Designing a minibinder against a Bacillus Bro-N domain protein

The target is a Bro-N domain-containing protein from Bacillus, and the binder is a minibinder of 68 residues.

Target sequence: MNLHKDRNLNATDIKKYFSFLYNDKQIRVVLTTSNQFLFVGYDIGKNAIGIKNPYSLIENMDNRSKYSAVITFNQDINPQRYILVDLEGLHHMVYRARKVKVNRLDFIHWAISIEKNIL

Starting binder sequence: MSAVEKLLDEVIRLAEDAARRARNEEDREYFRQAAELLRKIKESGEYKVNTQNSLKAFRDFIIEYARQ

Folding the sequences together gives this model.
């Protein structure tokens, strides 16, 4: 039996949108009305970890760590559907990436710094 | 001791335990380095600002690793 809840976010569930730089590359983040940080999964995989095509890594993540939302970030021409990952999902991405010799524990420290700067 | 300080101590202990029980050298080094990072955060006092969500997420990740 599947007990999962719908993980779609509406625009009203997001109270702040951010575009941070990590090593001069964009990491897009949202803050939900419940004070949860969600990260654009593609940005983590490509820009933080350095995987050219992180789609497989994101698809293989536990659904409990993923959200889907239609968002228009400042750089977007049109609304797009983004897969967002929570902080636990971020740790899973970094852990799995270590096997391809890309280990970004310094990115975890950066993510902690975002929390203290926003909240 | 504050709730955040207690959480940080717990996560450090869990990372050190995960390193000792690691299934391979890569995991041992990963968790050893993570514990070192967290001890540096503790020494600097960076945990005293809002960091609970990040620490809780890391705790839950380590617990999941240990269950495998």
């Amino acid at each position: 039996m599947n007990l999962h809840k719908d993980r779609n976010l509406n625009a009203t569930d997001i109270k702040k949108y951010f575009s941070f730089l990590y090593n001069d590359k964009q990491i897009r983040v949202v803050l939900t009305t419940s004070n949860q940080f969600l990260f654009v999964g593609y940005d983590i995989g490509k820009n933080a970890i350095g995987i050219k095509n992180p789609y497989s890594l994101i698809e293989n993540m536990d659904n409990r760590s993923k959200y889907s939302a239609v968002i228009t970030f400042n750089q977007d021409i049109n609304p797009q559907r983004y897969i967002l990952v929570d902080l636990e999902g971020l740790h899973h991405m970094v852990y799995r990436a270590r096997k391809v010799k890309v280990n970004r524990l310094d990115f975890i420290h950066w993510a902690i710094s975002i929390e203290k700067n926003i909240l | 001791m504050s709730a955040v300080e207690k959480l940080l101590d717990e996560v450090i202990r869990l990372a050190e335990d995960a390193a000792r029980r690691a299934r391979n050298e890569e995991d041992r080094e990963y968790f050893r380095q993570a514990a070192e990072l967290l001890r540096k955060i503790k020494e600097s006092g960076e945990y005293k600002v809002n960091t609970q969500n990040s620490l809780k997420a890391f705790r839950d990740f380590i617990i999941e690793y240990a269950r495998q």

The structures and the verdicts on binding given here were all computed by a predictive model; none of them was measured at the bench.

The first step made three changes to the starting binder: Glu26Met, Asn50Glu and Ala57Val. Together they were predicted to be strongly deleterious, so the starting binder remained the working design. Ala57, on the binder's third helix, had rested against the target's Leu87 and Glu88. Asn50, in the loop before that helix, had shared a backbone-to-backbone hydrogen bond with Lys116 and touched Leu119, while Glu26, on the second helix, had only a loose contact with Arg98. The model could not place the new side chains with confidence. One plausible reason is that valine was too bulky for a spot filled by alanine, but the three changes were not separated.

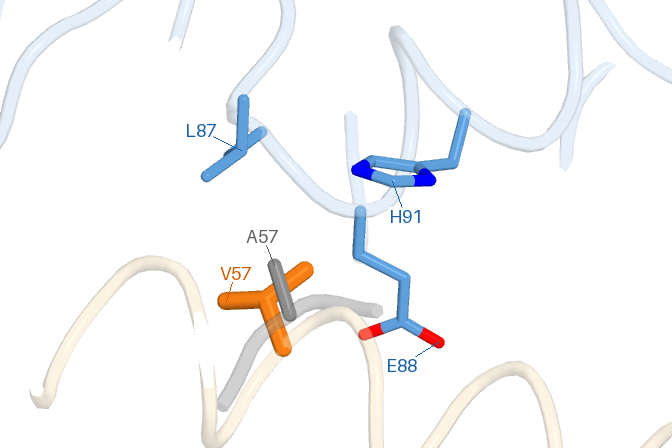
Ala57Val on the binder, with the old side chain in gray, the new one in orange, and the target's Leu87, Glu88 and His91 in blue. The close-ups each come from a single predicted structure, whose polar contacts are dashed; some don't hold up in repeat predictions, and the text doesn't count them.

The second step combined Glu46Asp, Ser54Gln and Phe58Leu. The variant was expected to be a much weaker binder than the working design, which stayed as it was. Glu46, in the loop, had formed a hydrogen bond with the target's His109 and a salt bridge with Lys116. Ser54, near the start of the third helix, had bonded to Glu115 through both its backbone and its side chain and had touched Ile112. Phe58, one turn further along, had lain against His91. None of these contacts could be confidently assigned in the variant. Aspartate keeps the negative charge but is shorter, and leucine is nonpolar but lacks the aromatic ring, so either could have cost something; the step does not show which did.

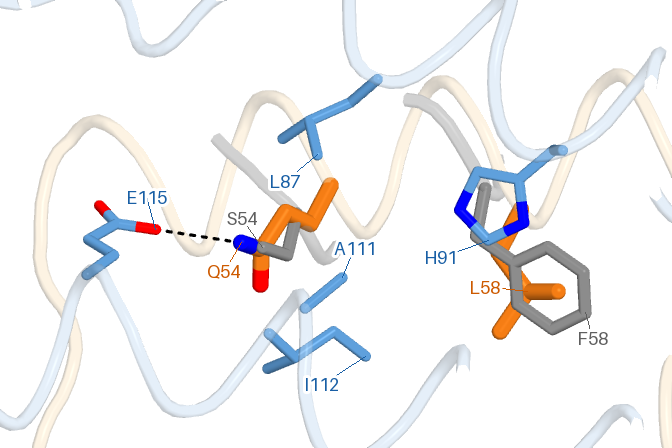
Ser54Gln and Phe58Leu on the binder, beside the target's Leu87, His91, Ala111, Ile112 and Glu115.

Next came Tyr30Trp, Ile41Met and Asn50Lys, again in one variant. It was a poorer predicted binder than the working design, by a plain margin, and was not carried forward. Tyr30 and Ile41 both sit on the second helix, where Tyr30 had covered the target's Tyr95 and Leu105 and Ile41 had met His109. Asn50 was the loop residue bonded to Lys116. Putting a lysine there brings a positive charge close to the positive charge of Lys116, which may have contributed to the loss. The larger tryptophan and the more flexible methionine are also possible causes.

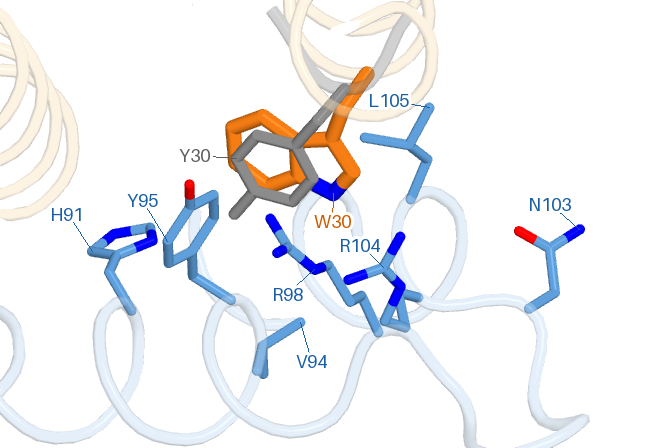
Tyr30Trp on the binder, with the target's His91, Val94, Tyr95, Arg98, Asn103, Arg104 and Leu105.

Another step joined Glu26Asp, Ile41Tyr and Phe58Gln. Binding was predicted to be badly impaired, and the working design did not change. Ile41 had offered a compact, nonpolar side chain to His109, and Phe58 an aromatic one to His91. The variant's contacts could not be modelled with confidence. Glutamine replaces a greasy ring with a polar chain, which probably suits the Phe58 site poorly, although the bulkier tyrosine at position 41 may share the blame. Glu26Asp kept its charge near Arg98 and looks like the mildest of the three on chemistry alone.

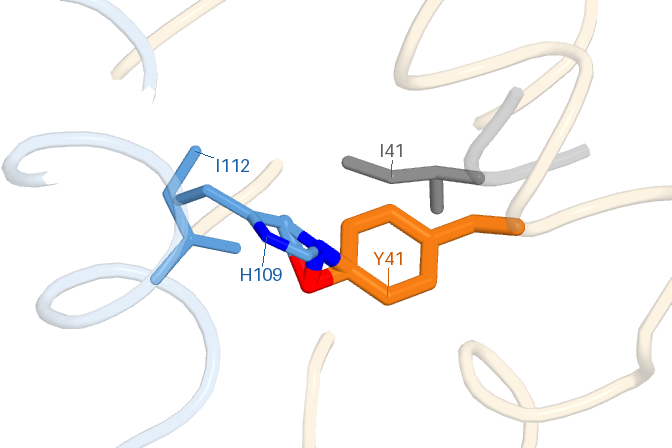
Ile41Tyr on the binder, facing the target's His109 and Ile112.

The following variant carried Ala34Ser, Leu37Glu and Phe58Tyr. A large predicted loss resulted, leaving the working design in place. Leu37, on the second helix, had made a nonpolar contact with His109, and Ala34, on the same helix, had come only lightly near Leu105. Phe58 had again been the partner of His91. Leu37Glu put a charge where a nonpolar side chain had been, which is a likely source of trouble. Still, the added hydroxyls of serine and tyrosine came in at the same time, so their effects remain unknown.

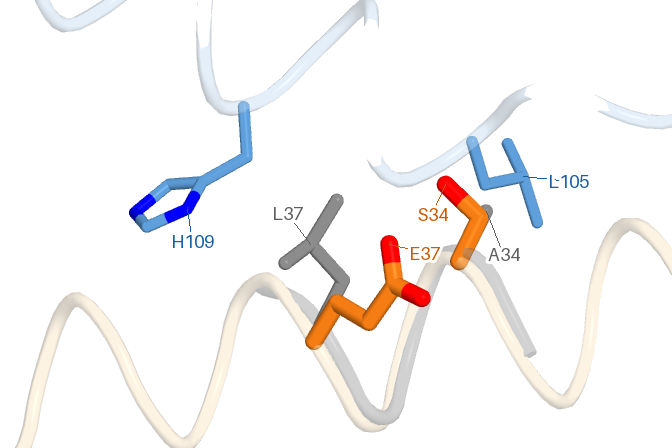
Leu37Glu and Ala34Ser on the binder, laid onto the earlier design's pose, with the target's Leu105 and His109.

Ser54Arg was then tried alone. The variant was predicted to be a far weaker binder, and the working design was kept. Since nothing else was altered, the loss belongs to this change. The small serine had touched Ile112 and held Glu115 with hydrogen bonds from both its backbone and its side chain. Arginine could in principle attract the negative Glu115, yet that did not rescue the variant. Its much greater size is the likelier problem at a place where serine fitted closely.

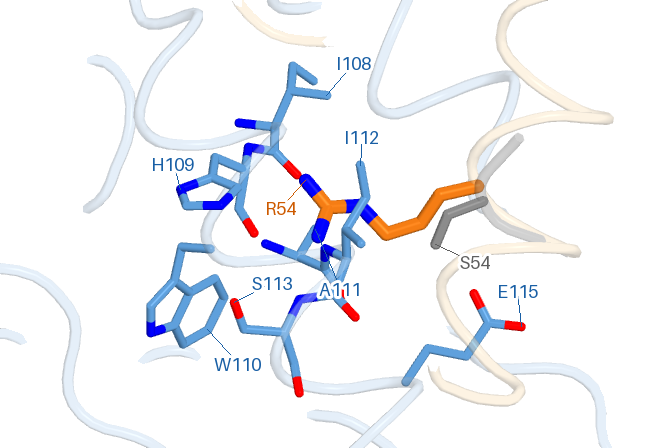
Ser54Arg on the binder, laid onto the earlier design's pose, among the target's Ile108, His109, Trp110, Ala111, Ile112, Ser113 and Glu115.

A single change on the third helix, Phe61Val, came next. It was predicted to be strongly deleterious, and the working design stood. Phe61 had been in contact with three target residues at once: His91, His92 and Tyr95. Valine is also nonpolar, but it is much smaller and has no ring, so it probably could not cover the same surface. The model gave no reliable contacts for it.

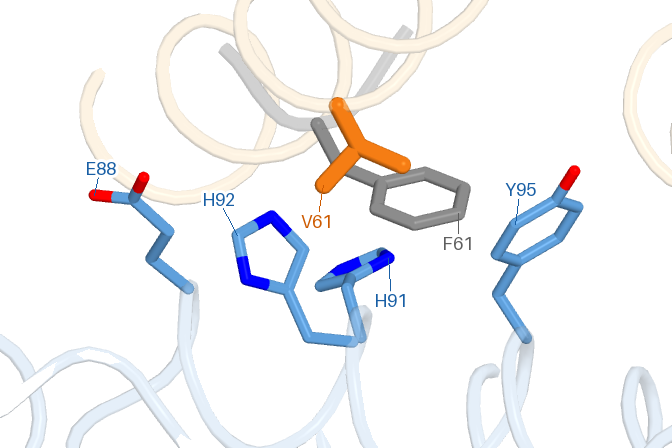
Phe61Val on the binder, with the target's Glu88, His91, His92 and Tyr95.

The next step was Thr51Ile, made alone in the loop that leads into the third helix. It was a better predicted binder than the starting design, by a plain margin, and became the working design. Thr51 had touched the target's Ile112; Ile51 kept that contact and added one with Lys116. Nearby, Asn50 lost its contact with Leu119. The likely benefit is that isoleucine swaps a polar hydroxyl for more nonpolar surface against Ile112.

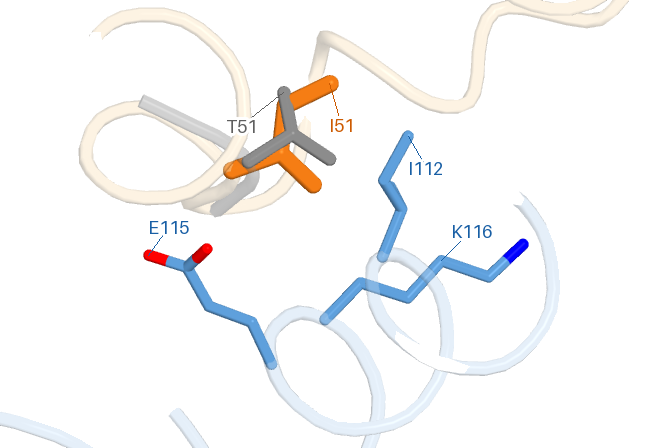
Thr51Ile on the binder, near the target's Ile112, Glu115 and Lys116.

Asn53Gln, at the start of the third helix, was tested on that new working design. The result was a large predicted loss, and the change was dropped. Asn53 had bonded to Glu115 through both its backbone and its side chain, besides lying against it. Glutamine has the same polar group on a longer chain, so the added length may have upset this close arrangement. With no trustworthy placement for the variant, that remains a guess.

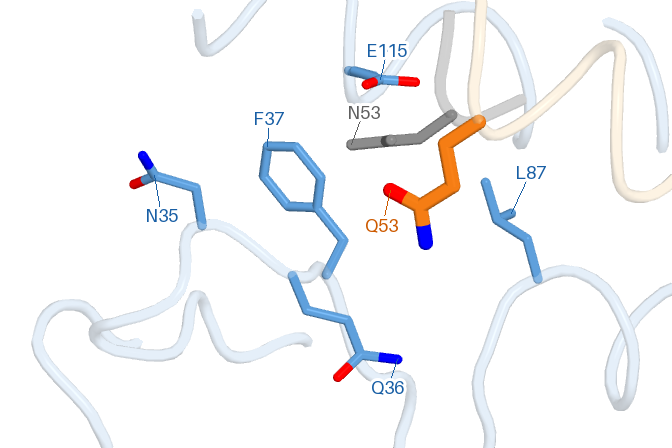
Asn53Gln on the binder, with the target's Asn35, Gln36, Phe37, Leu87 and Glu115.

Attention returned to position 61 with Phe61Tyr, again a lone change. It was expected to bind much more weakly than the working design, which was retained. Phenylalanine had filled the space against His91, His92 and Tyr95. Tyrosine keeps the ring and adds only a hydroxyl, so the ring by itself seems not to be enough. Perhaps the site has no room, or no partner, for the extra polar group.

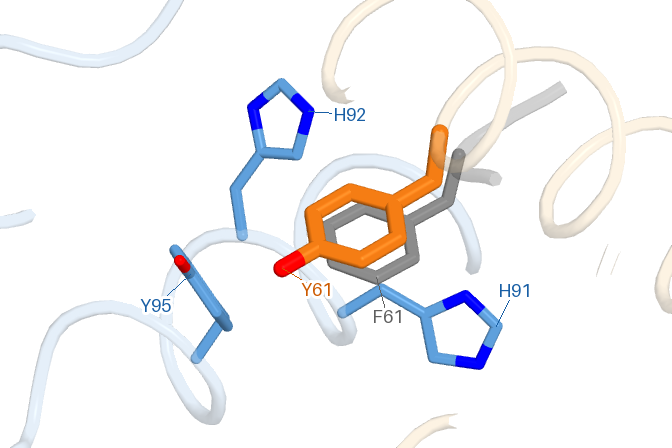
Phe61Tyr on the binder, beside the target's His91, His92 and Tyr95.

Glu26Asp and Ile51Thr were introduced together in the next variant, the second of them restoring the starting residue at position 51. Binding was predicted to be greatly impaired, and the working design kept its isoleucine. Ile51 had been touching Ile112 and Lys116, and giving up its nonpolar surface is a reasonable partial explanation. The loss was larger than the earlier gain from Thr51Ile, however, and the contacts do not account for the difference.

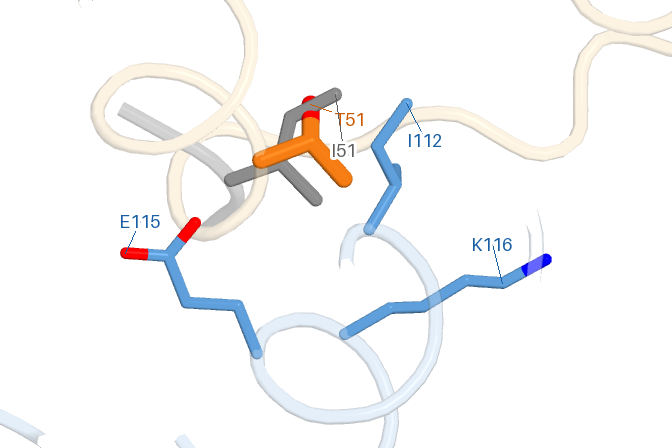
Ile51Thr on the binder, with the target's Ile112, Glu115 and Lys116.

Three changes along the second helix followed: Glu26Ala, Tyr30Phe and Leu37Phe. The trio made a far poorer predicted binder, so the working design was unchanged. In that design Tyr30 lay against the target's Arg104, Leu37 met His109, and Glu26 stood loosely near Arg98. Alanine removed a negative charge close to the positive Arg98, which may have hurt. Losing the tyrosine's hydroxyl or enlarging Leu37 could equally be at fault.

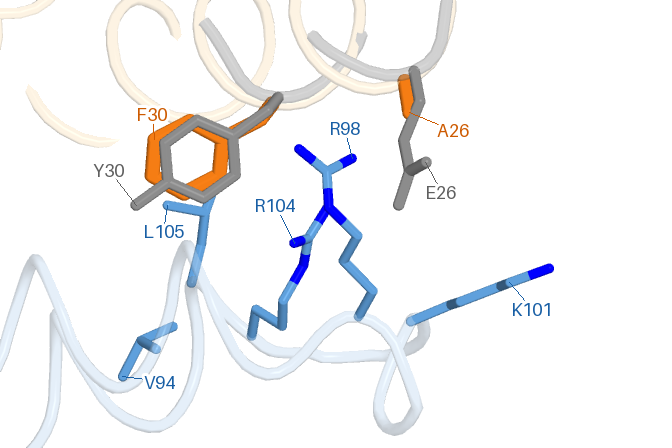
Tyr30Phe and Glu26Ala on the binder, laid onto the earlier design's pose, with the target's Val94, Arg98, Lys101, Arg104 and Leu105.

Asn53Lys came as a single change at the position where glutamine had been tried. It too was predicted to be strongly deleterious, and Asn53 stayed in the working design. Lysine is longer than asparagine and carries a positive charge. Opposite charge on the target's Glu115 might have been expected to help, but any such attraction evidently did not make up for what was lost. As with glutamine, the extra length is a possible reason.

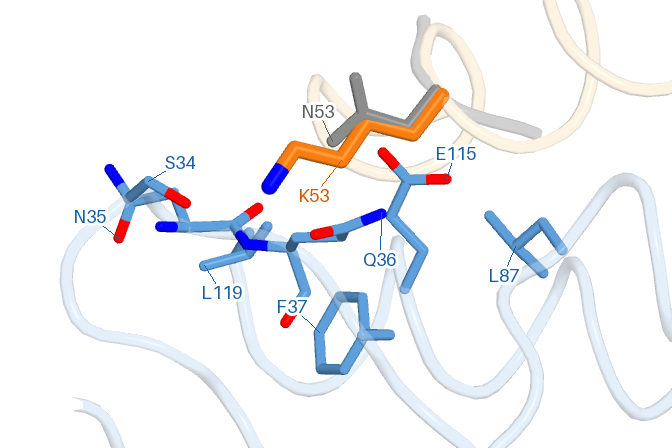
Asn53Lys on the binder, laid onto the earlier design's pose, with the target's Ser34, Asn35, Gln36, Phe37, Leu87, Glu115 and Leu119.

Tyr65Met, near the end of the third helix, was then made alone. It brought a large predicted gain and became the new working design. Both the old tyrosine and the new methionine lay against the target's Tyr95, so the contact at this site was kept with a flexible, nonpolar side chain instead of a ring with a hydroxyl. Elsewhere, Glu46 gained a contact with His109. These small differences do not explain why the predicted gain was so large.

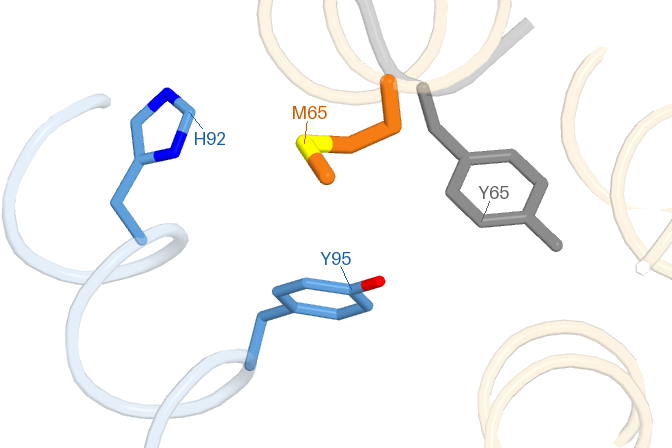
Tyr65Met on the binder, with the target's His92 and Tyr95.

The next variant paired Val49Gly, in the loop, with Asn53Gln. This time the pair was predicted to be beneficial, by a plain margin, and it replaced the working design. Val49 had touched Lys116, and glycine left only a trace of that contact. Gln53 now used its side chain to hydrogen-bond to the backbone of the target's Asn35 and Phe37, and it lay against Gln36 and Leu87. Its own backbone still bonded to Glu115, as did the backbone of the neighboring Gln52. Glutamine had failed here alone, so its value appears to depend on its surroundings. Glycine may have given the loop the freedom to adjust, but Met65 was also new since the earlier attempt.

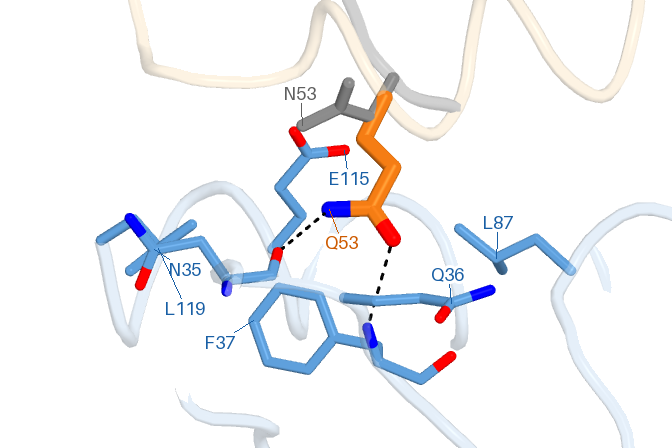
Asn53Gln on the binder, with the target's Asn35, Gln36, Phe37, Leu87, Glu115 and Leu119.

Glu26Asp, Gln52Arg and Lys56Arg were combined next. The variant was expected to be a stronger binder, again by a plain margin, and it became the working design. The changed residues themselves showed little difference: Asp26 remained loosely near Arg98, Arg52 kept the backbone hydrogen bond to Glu115, and position 56, on the third helix, had no steady contact with the target before or after. Tyr30 moved its contact from Val94 to Arg104. The contacts do not really explain the gain, and no single change can claim it.

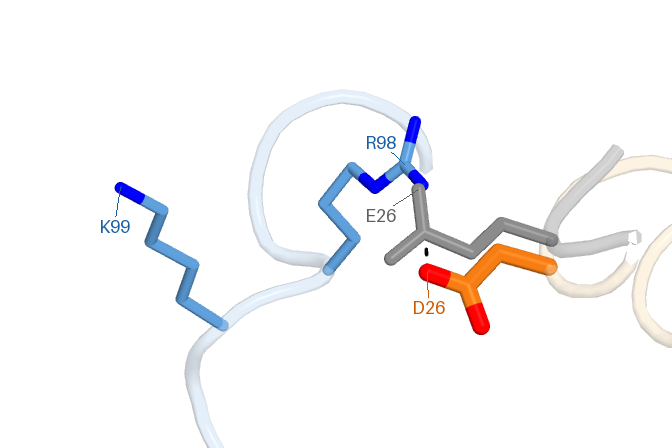
Glu26Asp on the binder, with the target's Arg98 and Lys99.

Gln53Glu was tested by itself on this design. It was a poorer predicted binder, by a plain margin, and glutamine was kept. Glu53 retained the backbone hydrogen bond to Glu115 and lay against that residue, but it lost the side-chain bonds to the backbone of Asn35 and Phe37 as well as the contacts with Gln36 and Leu87. A new salt bridge between the binder's Asp27 and the target's Arg98 did not compensate. Placing a negative charge beside the negative Glu115 is a likely reason for the loss.

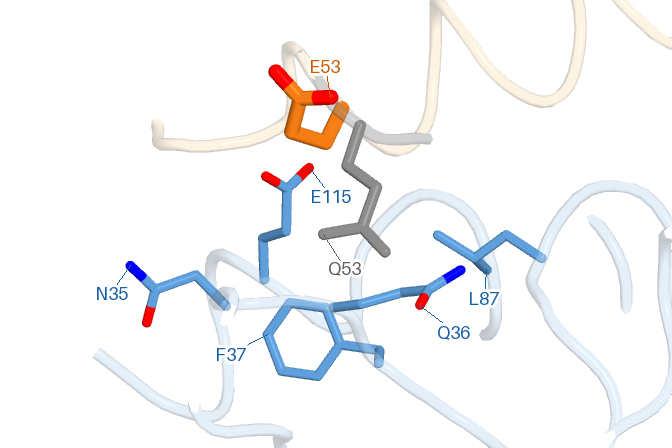
Gln53Glu on the binder, with the target's Asn35, Gln36, Phe37, Leu87 and Glu115.

Asp26Thr, Asp60Asn and Phe61Met made up another variant. It was predicted to be a much weaker binder, and the working design was left alone. Asp60, on the third helix, sits near the target's Glu88, a pairing of like charges that asparagine would be expected to ease. Any such relief did not save the combination. Phe61 had still been covering His91, His92 and Tyr95, and methionine's lack of a ring is a plausible cause of the loss, though Asp26Thr also removed a charge near Arg98.

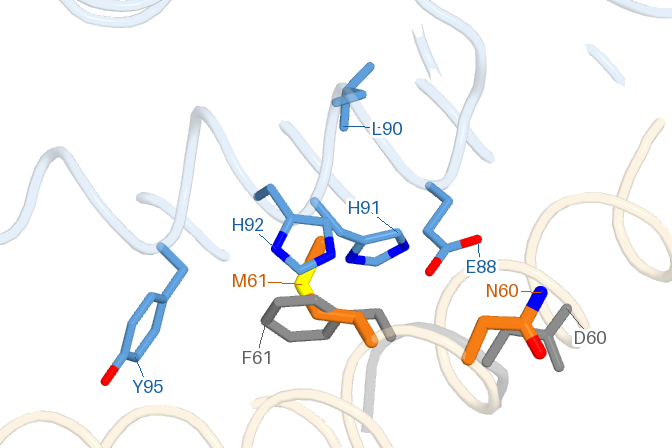
Phe61Met and Asp60Asn on the binder, laid onto the earlier design's pose, with the target's Glu88, Leu90, His91, His92 and Tyr95.

No later variant displaced the design that gained Asp26, Arg52 and Arg56, and it is the best of the series. It differs from the start by Glu26Asp, Val49Gly, Thr51Ile, Gln52Arg, Asn53Gln, Lys56Arg and Tyr65Met, and it is predicted to be a far stronger binder than the starting design.

Best binder sequence: MSAVEKLLDEVIRLAEDAARRARNEDDREYFRQAAELLRKIKESGEYKGNIRQSLRAFRDFIIEMARQ

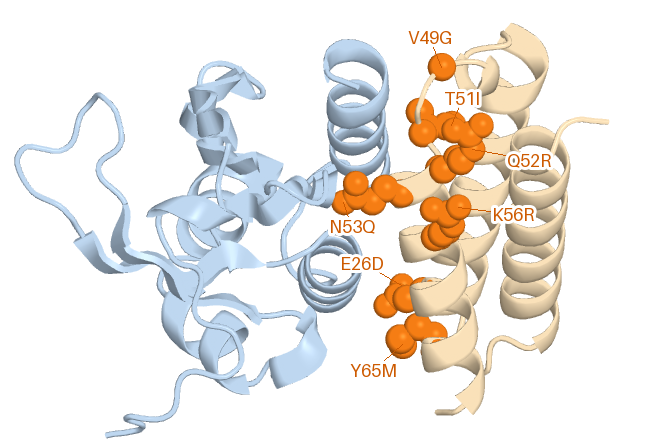
The whole complex of the best design, with the target in pale blue, the binder in pale orange, and the side chains that differ from the start shown as orange spheres.

Taken together, the predictions favor a binder that sets two helices and the loop between them against the target's helical surface. The clearest demand is at position 61, which calls for phenylalanine against His91, His92 and Tyr95: valine and tyrosine each failed there alone, and methionine failed in company. Position 58 probably wants phenylalanine too, beside His91, but leucine, glutamine and tyrosine were tried only in combinations. Position 65, against Tyr95, favors methionine over tyrosine.

In the loop, position 51 favors a nonpolar isoleucine against Ile112. Glu46 is worth keeping for its bonds to His109 and Lys116, although its one replacement was never isolated. At the start of the third helix, Ser54 should stay small and able to bond to Glu115; arginine there is to be avoided. Position 53 depends on context: glutamine was favored only alongside Gly49 and Met65, while lysine failed in the earlier setting and glutamate in the later one.

On the second helix, the predictions give reason to keep Tyr30, Leu37 and Ile41 facing Tyr95, Leu105, His109 and Ile112, and to be wary of a charge at position 37, with the caution that every change to these three came in a group. A negative residue at position 26, near Arg98, is reasonable but unproven, since aspartate appeared in both favored and disfavored variants. Whether Asp60 should be replaced to relieve its closeness to Glu88 remains an open question.